User: A loop glutamine of this bacterial Smr domain-containing protein sits surrounded by the light chain of an antibody Fv. What else holds the pair together?

Target: MNTFDPEEPIQIPIDGVLDLHTFSPKELPALLDDYIEACLQEGIRELRIIHGKGKGILRDRVRSLLSKHTSVESWSEAPLDAGGWGATLVRLRYTGVEGK

Starting Fv: VH: QVQLVQSGAEVKKPGASVKVSCKASGYSFDGSYFHWVRQAPGQGLEWMGRINNSNGKTKYAPRLQDRVTMTRDTSTSTVYMELSSLRSEDTAVYYCAREMFGIMLYWGQGTTVTVSS VL: DVVMTQSPLSLPVTLGQPASISCKSSQSLLKSNGINLLNWFQQRPGQSPRRLIYWASNRFSGVPDRFSGSGSGTDFTLKISRVEAEDVGVYYCMQNRYAPYTFGQGTRLEIK

Structure prediction before any mutation:
Amino acid sequence: MNTFDPEEPIQIPIDGVLDLHTFSPKELPALLDDYIEACLQEGIRELRIIHGKGKGILRDRVRSLLSKHTSVESWSEAPLDAGGWGATLVRLRYTGVEGK
Amino acid sequence: QVQLVQSGAEVKKPGASVKVSCKASGYSFDGSYFHWVRQAPGQGLEWMGRINNSNGKTKYAPRLQDRVTMTRDTSTSTVYMELSSLRSEDTAVYYCAREMFGIMLYWGQGTTVTVSS
Amino acid sequence: DVVMTQSPLSLPVTLGQPASISCKSSQSLLKSNGINLLNWFQQRPGQSPRRLIYWASNRFSGVPDRFSGSGSGTDFTLKISRVEAEDVGVYYCMQNRYAPYTFGQGTRLEIK
Repeated sequence: MNTFDPEEPIQIPIDGVLDLHTFSPKELPALLDDYIEACLQEGIRELRIIHGKGKGILRDRVRSLLSKHTSVESWSEAPLDAGGWGATLVRLRYTGVEGK
Repeated sequence: QVQLVQSGAEVKKPGASVKVSCKASGYSFDGSYFHWVRQAPGQGLEWMGRINNSNGKTKYAPRLQDRVTMTRDTSTSTVYMELSSLRSEDTAVYYCAREMFGIMLYWGQGTTVTVSS
Repeated sequence: DVVMTQSPLSLPVTLGQPASISCKSSQSLLKSNGINLLNWFQQRPGQSPRRLIYWASNRFSGVPDRFSGSGSGTDFTLKISRVEAEDVGVYYCMQNRYAPYTFGQGTRLEIK
């Protein structure tokens, strides 16, 4: 029966909000790079990365990757109503690319 | 900026095989897929299959599954499509396309494969 | 296989006038997550397919706002509010809910 495909691609909206709870840590560098690129292509400059509160291991890894990413202008801890320390806000570098 | 660059045109005889490459300039992650779509002269588009870039798992169109093989090299962000036992009706432009997040984002420039005796 | 049926197959349009293309699927493309896995592509003469619309109604960056997509389930529509000369080409719908992914037959848009 081929009406159900367990390898079916997962839909992730390109809306600036990325929830990391369902992804493995090994996927994180590629996922973050690809998501940032997709957001830039769609003119989205403000992201919210949801990593959870736990022991902060995932949070710290996300922030380390963001600090090294050439397209990231800055990041900060989310305000309480946007996830608090369970989420990181990201500002991507403004390029004006959409008008080119 | 992601671009997909495919290998050059091929001329083949019936019964031969062809292997087309598609190189992505960019990163890949689990759940990202590369698709192959072909277009015979003057005809519409036909999906041939997909490969999951991270784990190499494939899904092929049933009409082609006995003749098509898709592979990838993650270190170079390159995917390959091989079609064996070529027939004249396999003459087409072969496109690779990248699907990310369930969205078909990028298309290659196409590779013309001509099968003639 | 999900059969995708486009109409019309040939669409002559006067420059500056609207155009509308229908795409119907033999199965619902609405997934339980609320997303319609229906996409539109444009193919200009001699070129690769170009992305226009994903998930029925989401316009890609760089696609003019005269293009819009609508519909849900099995019935979908691509509209061009004012056709321009650069819009000449073939338009395809594609479903990506069920493998094998399938395309409509294409609609050839021409300026009359």

Advisor: The structures are computed, and each verdict reflects a predicted interface score, not a measured affinity. Numbering is sequential along each chain; antibody residues are marked heavy or light, and the rest are the target's.

On either side of that glutamine, Q11, the backbones of I10 and I12 hydrogen-bond to heavy G102 and heavy F101. Basic heavy-chain residues pair with D5, E7 and the helix residue D34.

User: What does heavy M100L do?

Advisor: It is predicted to boost binding, and this variant becomes the parent for further substitutions. Both side chains rest against D34 from CDR-H3, while neighboring heavy F101 now reaches L31. The less flexible leucine may help seat that ring.

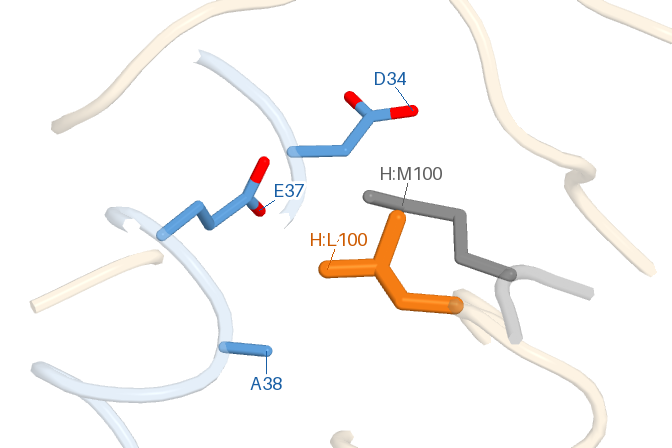
Heavy M100L near D34, E37 and A38, with the old side chain gray, the new one orange and target residues blue. These views use one predicted model apiece and draw its polar contacts as dashes; the text goes by what most predictions agree on, which may be fewer bonds.

User: And heavy S28I with light R59K?

Advisor: The calculation favors the pair, which is carried forward. Heavy 28 trades a glancing contact with D33 for one with D34, and light 59 begins to brush E42. Nearby, heavy Y27 gains A30, while heavy F29 gains L31 and a backbone hydrogen bond to D34. Closer seating of CDR-H1 on the helix may explain the gain, though neither substitution is isolated.

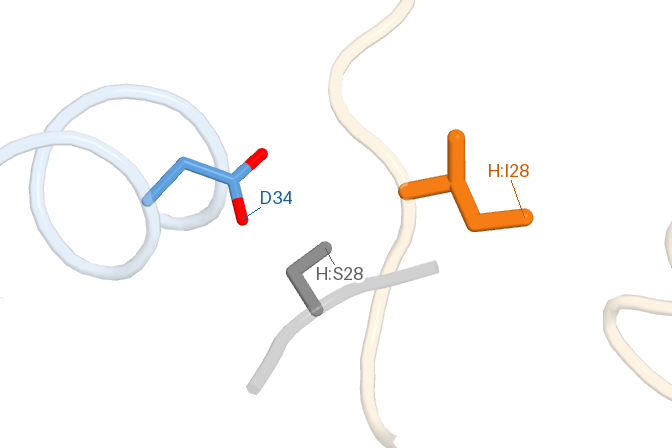
Heavy S28I beside D34, with the old binder laid onto the new pose.

User: How about heavy S54G, N55S and E99S?

Advisor: This variant is far inferior by the score. Heavy 54 and 55 have no stable target contact before or after, whereas heavy 99 loses its packing against P9. Heavy Y27 also leaves A30. These changes do not establish which substitution causes so large a drop.

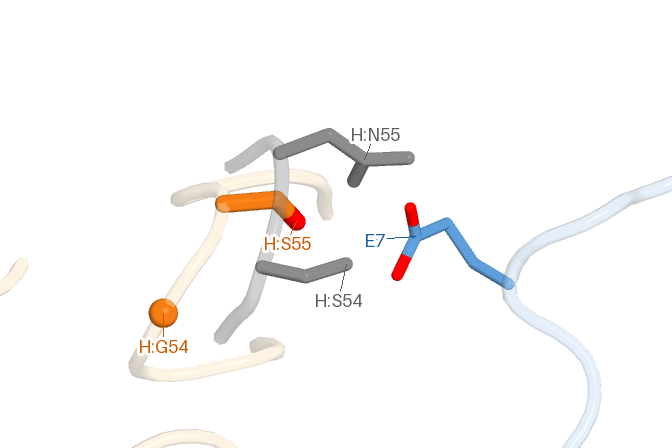
Heavy N55S and S54G near E7, with the old binder laid onto the new pose.

User: What about heavy R50S and G102E with light L37V?

Advisor: They are strongly disfavored by the calculation, and no reliable pose emerges. In the parent, heavy R50 hydrogen-bonds to the E7 backbone, heavy G102 pairs with the I10 backbone, and light L37 lies against Q11. Glutamate could crowd that backbone pairing and repel an acidic target, but all three substitutions alter contact residues.

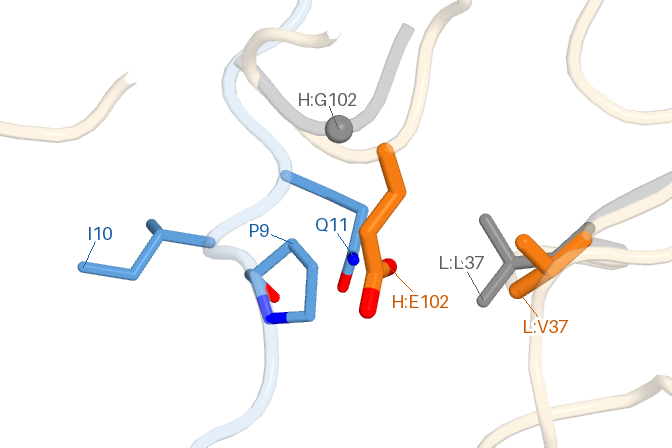
Heavy G102E and light L37V near P9, I10 and Q11, laid onto the parent's pose.

User: Light N96D?

Advisor: It makes a poorer predicted binder. Neither residue steadily touches the target from CDR-L3, yet heavy F29 loses D34 and heavy Y33 loses E8. The effect seems indirect, perhaps from added negative charge.

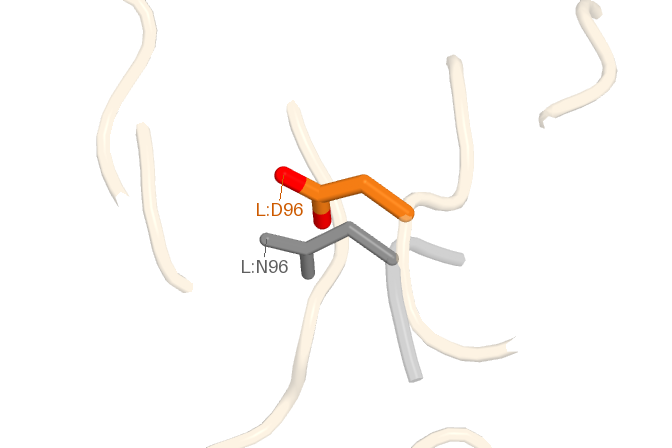
Light N96D, with no target residue close enough to draw.

User: What happens with heavy L100F and light Y101F?

Advisor: The variant is predicted to bind much more weakly, and cannot be placed with confidence. The parent's heavy L100 sits against D34, and its light Y101 grazes P9. A ring may be too bulky beside the helix, although the lost tyrosine hydroxyl could also matter.

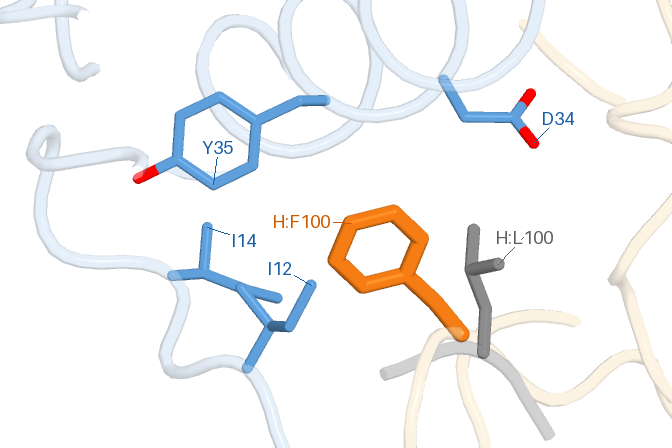
Heavy L100F with I12, I14, D34 and Y35.

User: And light N33H, K59V and Y98N?

Advisor: Together they are predicted to diminish binding. Light 33 loses its hydrogen bond to Q11, light 59 no longer brushes E42, and light 98 remains without a steady partner. Asparagine's amide may suit Q11 better than a histidine ring, but CDR-H1 also loses helix contacts.

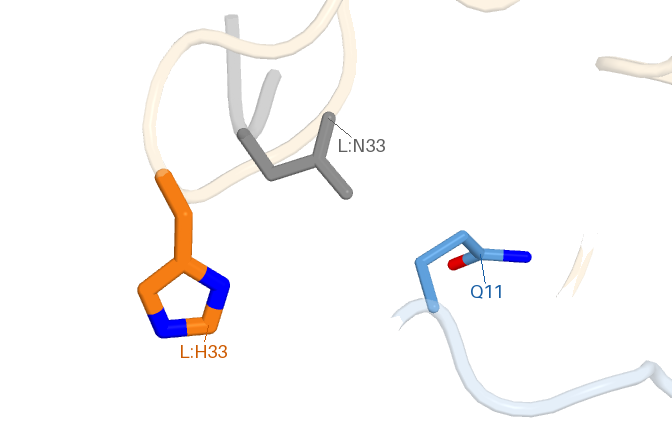
Light N33H beside Q11.

User: How does heavy E99F fare?

Advisor: It is a much poorer predicted binder. Glutamate lies against P9, whereas phenylalanine finds no lasting contact. Heavy L105 also loses I14, and light N33 its bond to Q11, suggesting that the large ring disturbs the surrounding loops.

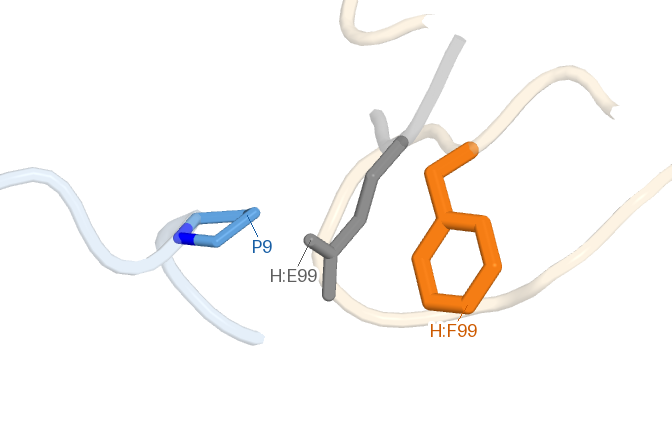
Heavy E99F near P9.

User: What about heavy N55S and L100P with light A99L?

Advisor: The score is essentially unchanged, so the parent stays. Heavy S55 now grazes E7, proline keeps only a faint touch on D34, and light 99 remains out of steady contact. Gains elsewhere, such as light Y54 bonding to the I14 backbone, may offset losses such as heavy F101 leaving I14.

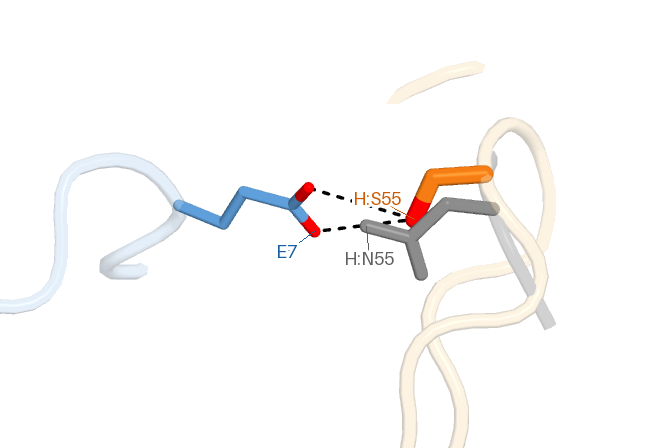
Heavy N55S beside E7.

User: And heavy D30K, N55S and K57T?

Advisor: This variant is predicted to bind more tightly and becomes the parent. Heavy D30 sits near the like-charged E27; lysine instead forms a salt bridge with D33, lies against A30 and makes a backbone hydrogen bond to D34. The pose shifts, and heavy Y27 gains hydrogen bonds to D33 and D34. At E7, a hydrogen bond from heavy S55 replaces the salt bridge from heavy K57. Turning repulsion into attraction is a plausible cause, though the substitutions come together.

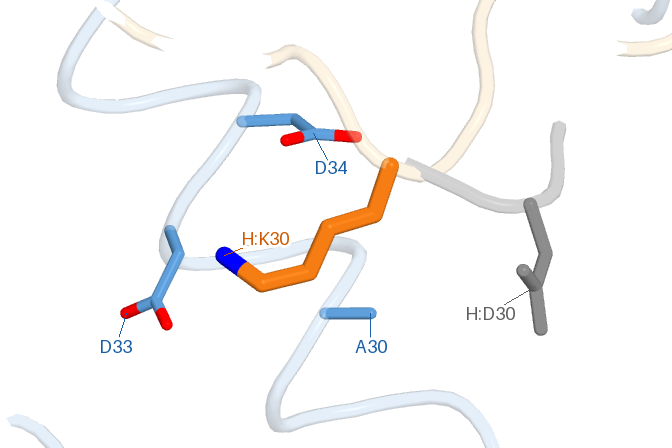
Heavy D30K with A30, D33 and D34, the old binder laid onto the new pose.

User: What do heavy K30E and light K31A do?

Advisor: They are predicted to diminish binding sharply. Heavy 30 gives up its helix contacts, including the D33 salt bridge, and again puts an acid near E27. Light 31 loses its hydrogen bond to Q11. Either lysine, or both, may matter on this acidic surface.

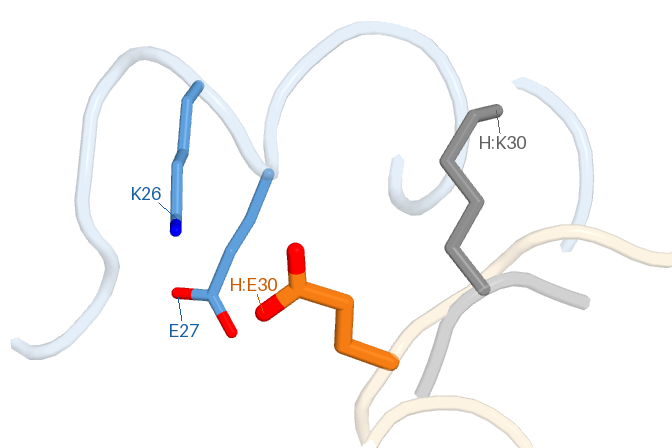
Heavy K30E near K26 and E27, with the old binder laid onto the new pose.

User: Heavy I28S and N52K with light N96D?

Advisor: The combination is inferior by the score. Heavy 28 still only skims the helix, and light 96 has no steady partner. Heavy 52 loses its hydrogen bond to E7, and lysine forms no salt bridge in return; heavy K30's bridge to D33 also goes. Positive charge apparently needs suitable geometry too.

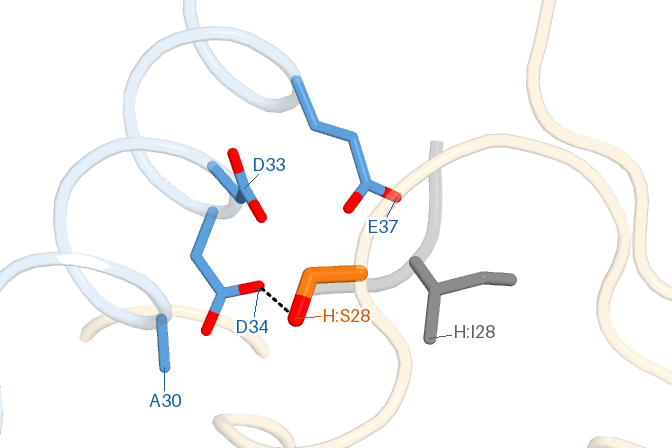
Heavy I28S with A30, D33, D34 and E37, the old binder laid onto the new pose.

User: What about heavy E99S alone?

Advisor: Predicted binding is about level, and the parent is retained. Serine loses the P9 contact, as does heavy R50, so that packing appears dispensable here. The earlier drop with heavy S54G, N55S and E99S may therefore reflect the glycine, the combination or the different parent.

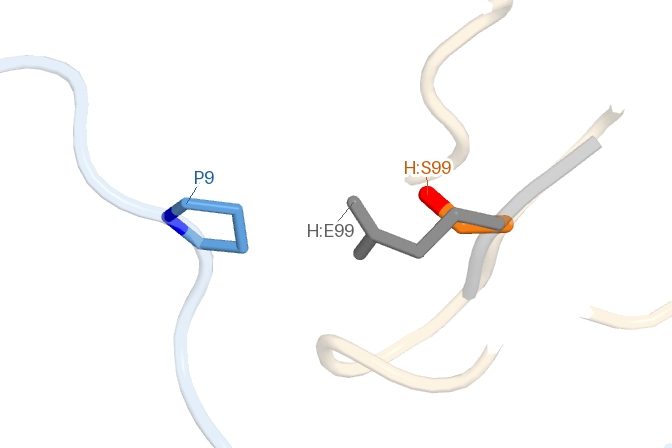
Heavy E99S near P9.

User: And heavy M104F?

Advisor: The calculation disfavors it. Neither side chain steadily contacts the target, but heavy Y27 loses its bonds to D33 and D34, while heavy R98 gains salt bridges with D34 and E37. The ring may reshape CDR-H3 from within, changing how the antibody meets the helix.

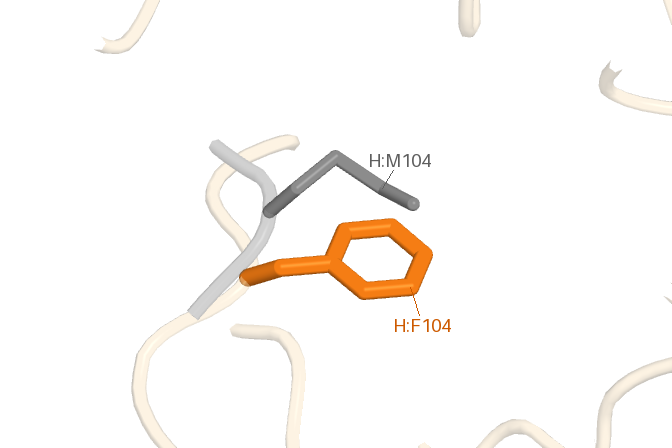
Heavy M104F, with no target residue close enough to draw.

User: How do heavy I28S, E99S and M104F fare together?

Advisor: That variant is predicted to bind more weakly. Heavy 28 stays marginal, heavy 99 leaves P9, and heavy L100 gains E37 and A38. Heavy Y27 loses the same bonds as with heavy M104F alone, consistent with the phenylalanine contributing again.

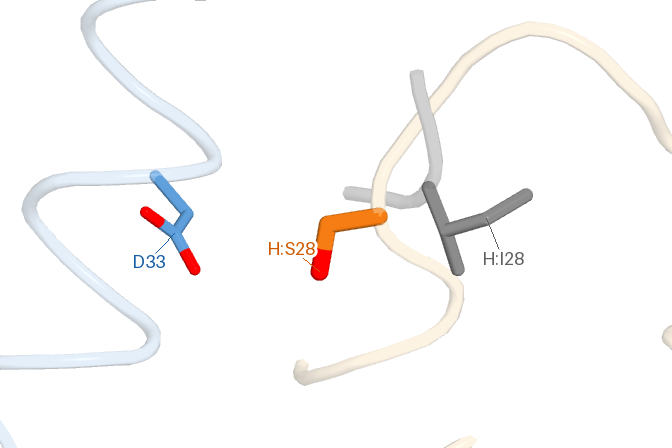
Heavy I28S near D33, with the old binder laid onto the new pose.

User: What about heavy K59R and G102M?

Advisor: By the score they are far inferior, with no dependable pose. In the parent, heavy K59 pairs with E8 and heavy G102 with the I10 backbone. Arginine keeps the charge, so suspicion falls on replacing glycine, as with heavy G102E, though neither variant isolates it.

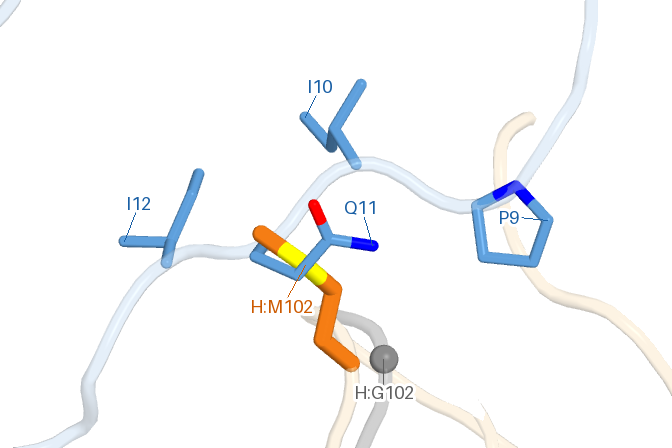
Heavy G102M near P9, I10, Q11 and I12, laid onto the parent's pose.

User: Which design is best overall?

Advisor: It carries heavy S28I, D30K, N55S, K57T and M100L with light R59K. It is far superior to the start by the score, and its interface is predicted with moderate confidence.

Final Fv: VH: QVQLVQSGAEVKKPGASVKVSCKASGYIFKGSYFHWVRQAPGQGLEWMGRINNSSGTTKYAPRLQDRVTMTRDTSTSTVYMELSSLRSEDTAVYYCARELFGIMLYWGQGTTVTVSS VL: DVVMTQSPLSLPVTLGQPASISCKSSQSLLKSNGINLLNWFQQRPGQSPRRLIYWASNKFSGVPDRFSGSGSGTDFTLKISRVEAEDVGVYYCMQNRYAPYTFGQGTRLEIK

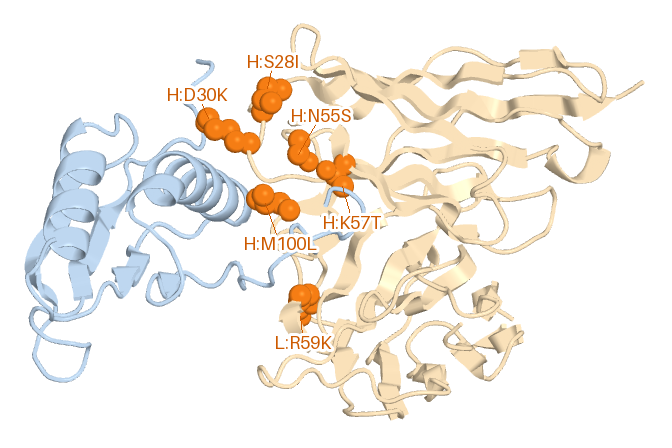
The final complex, with the target pale blue, the binder pale orange and side chains that differ from the start as orange spheres.

User: What does this target want from a binder?

Advisor: The predictions favor a CDR-H3 that pairs backbones with I10 and I12, with glycine at heavy 102, an aromatic heavy F101 against I12, L31 and Y35, and leucine at heavy 100. Around Q11, they favor keeping the hydrogen bonds of light K31 and N33 and the packing of light I35, L37 and W55.

The acidic surface is best met by well-placed bases and hydrogen-bond donors: heavy K30 at D33, heavy Y27 at D34, heavy R50 and K59 at E8, and heavy N52 and S55 at E7.

Single substitutions argue against phenylalanine at heavy 99 or 104 and aspartate at light 96. Combined ones suggest also avoiding an acid at heavy 30, an aromatic ring at heavy 100 and a long side chain at heavy 102.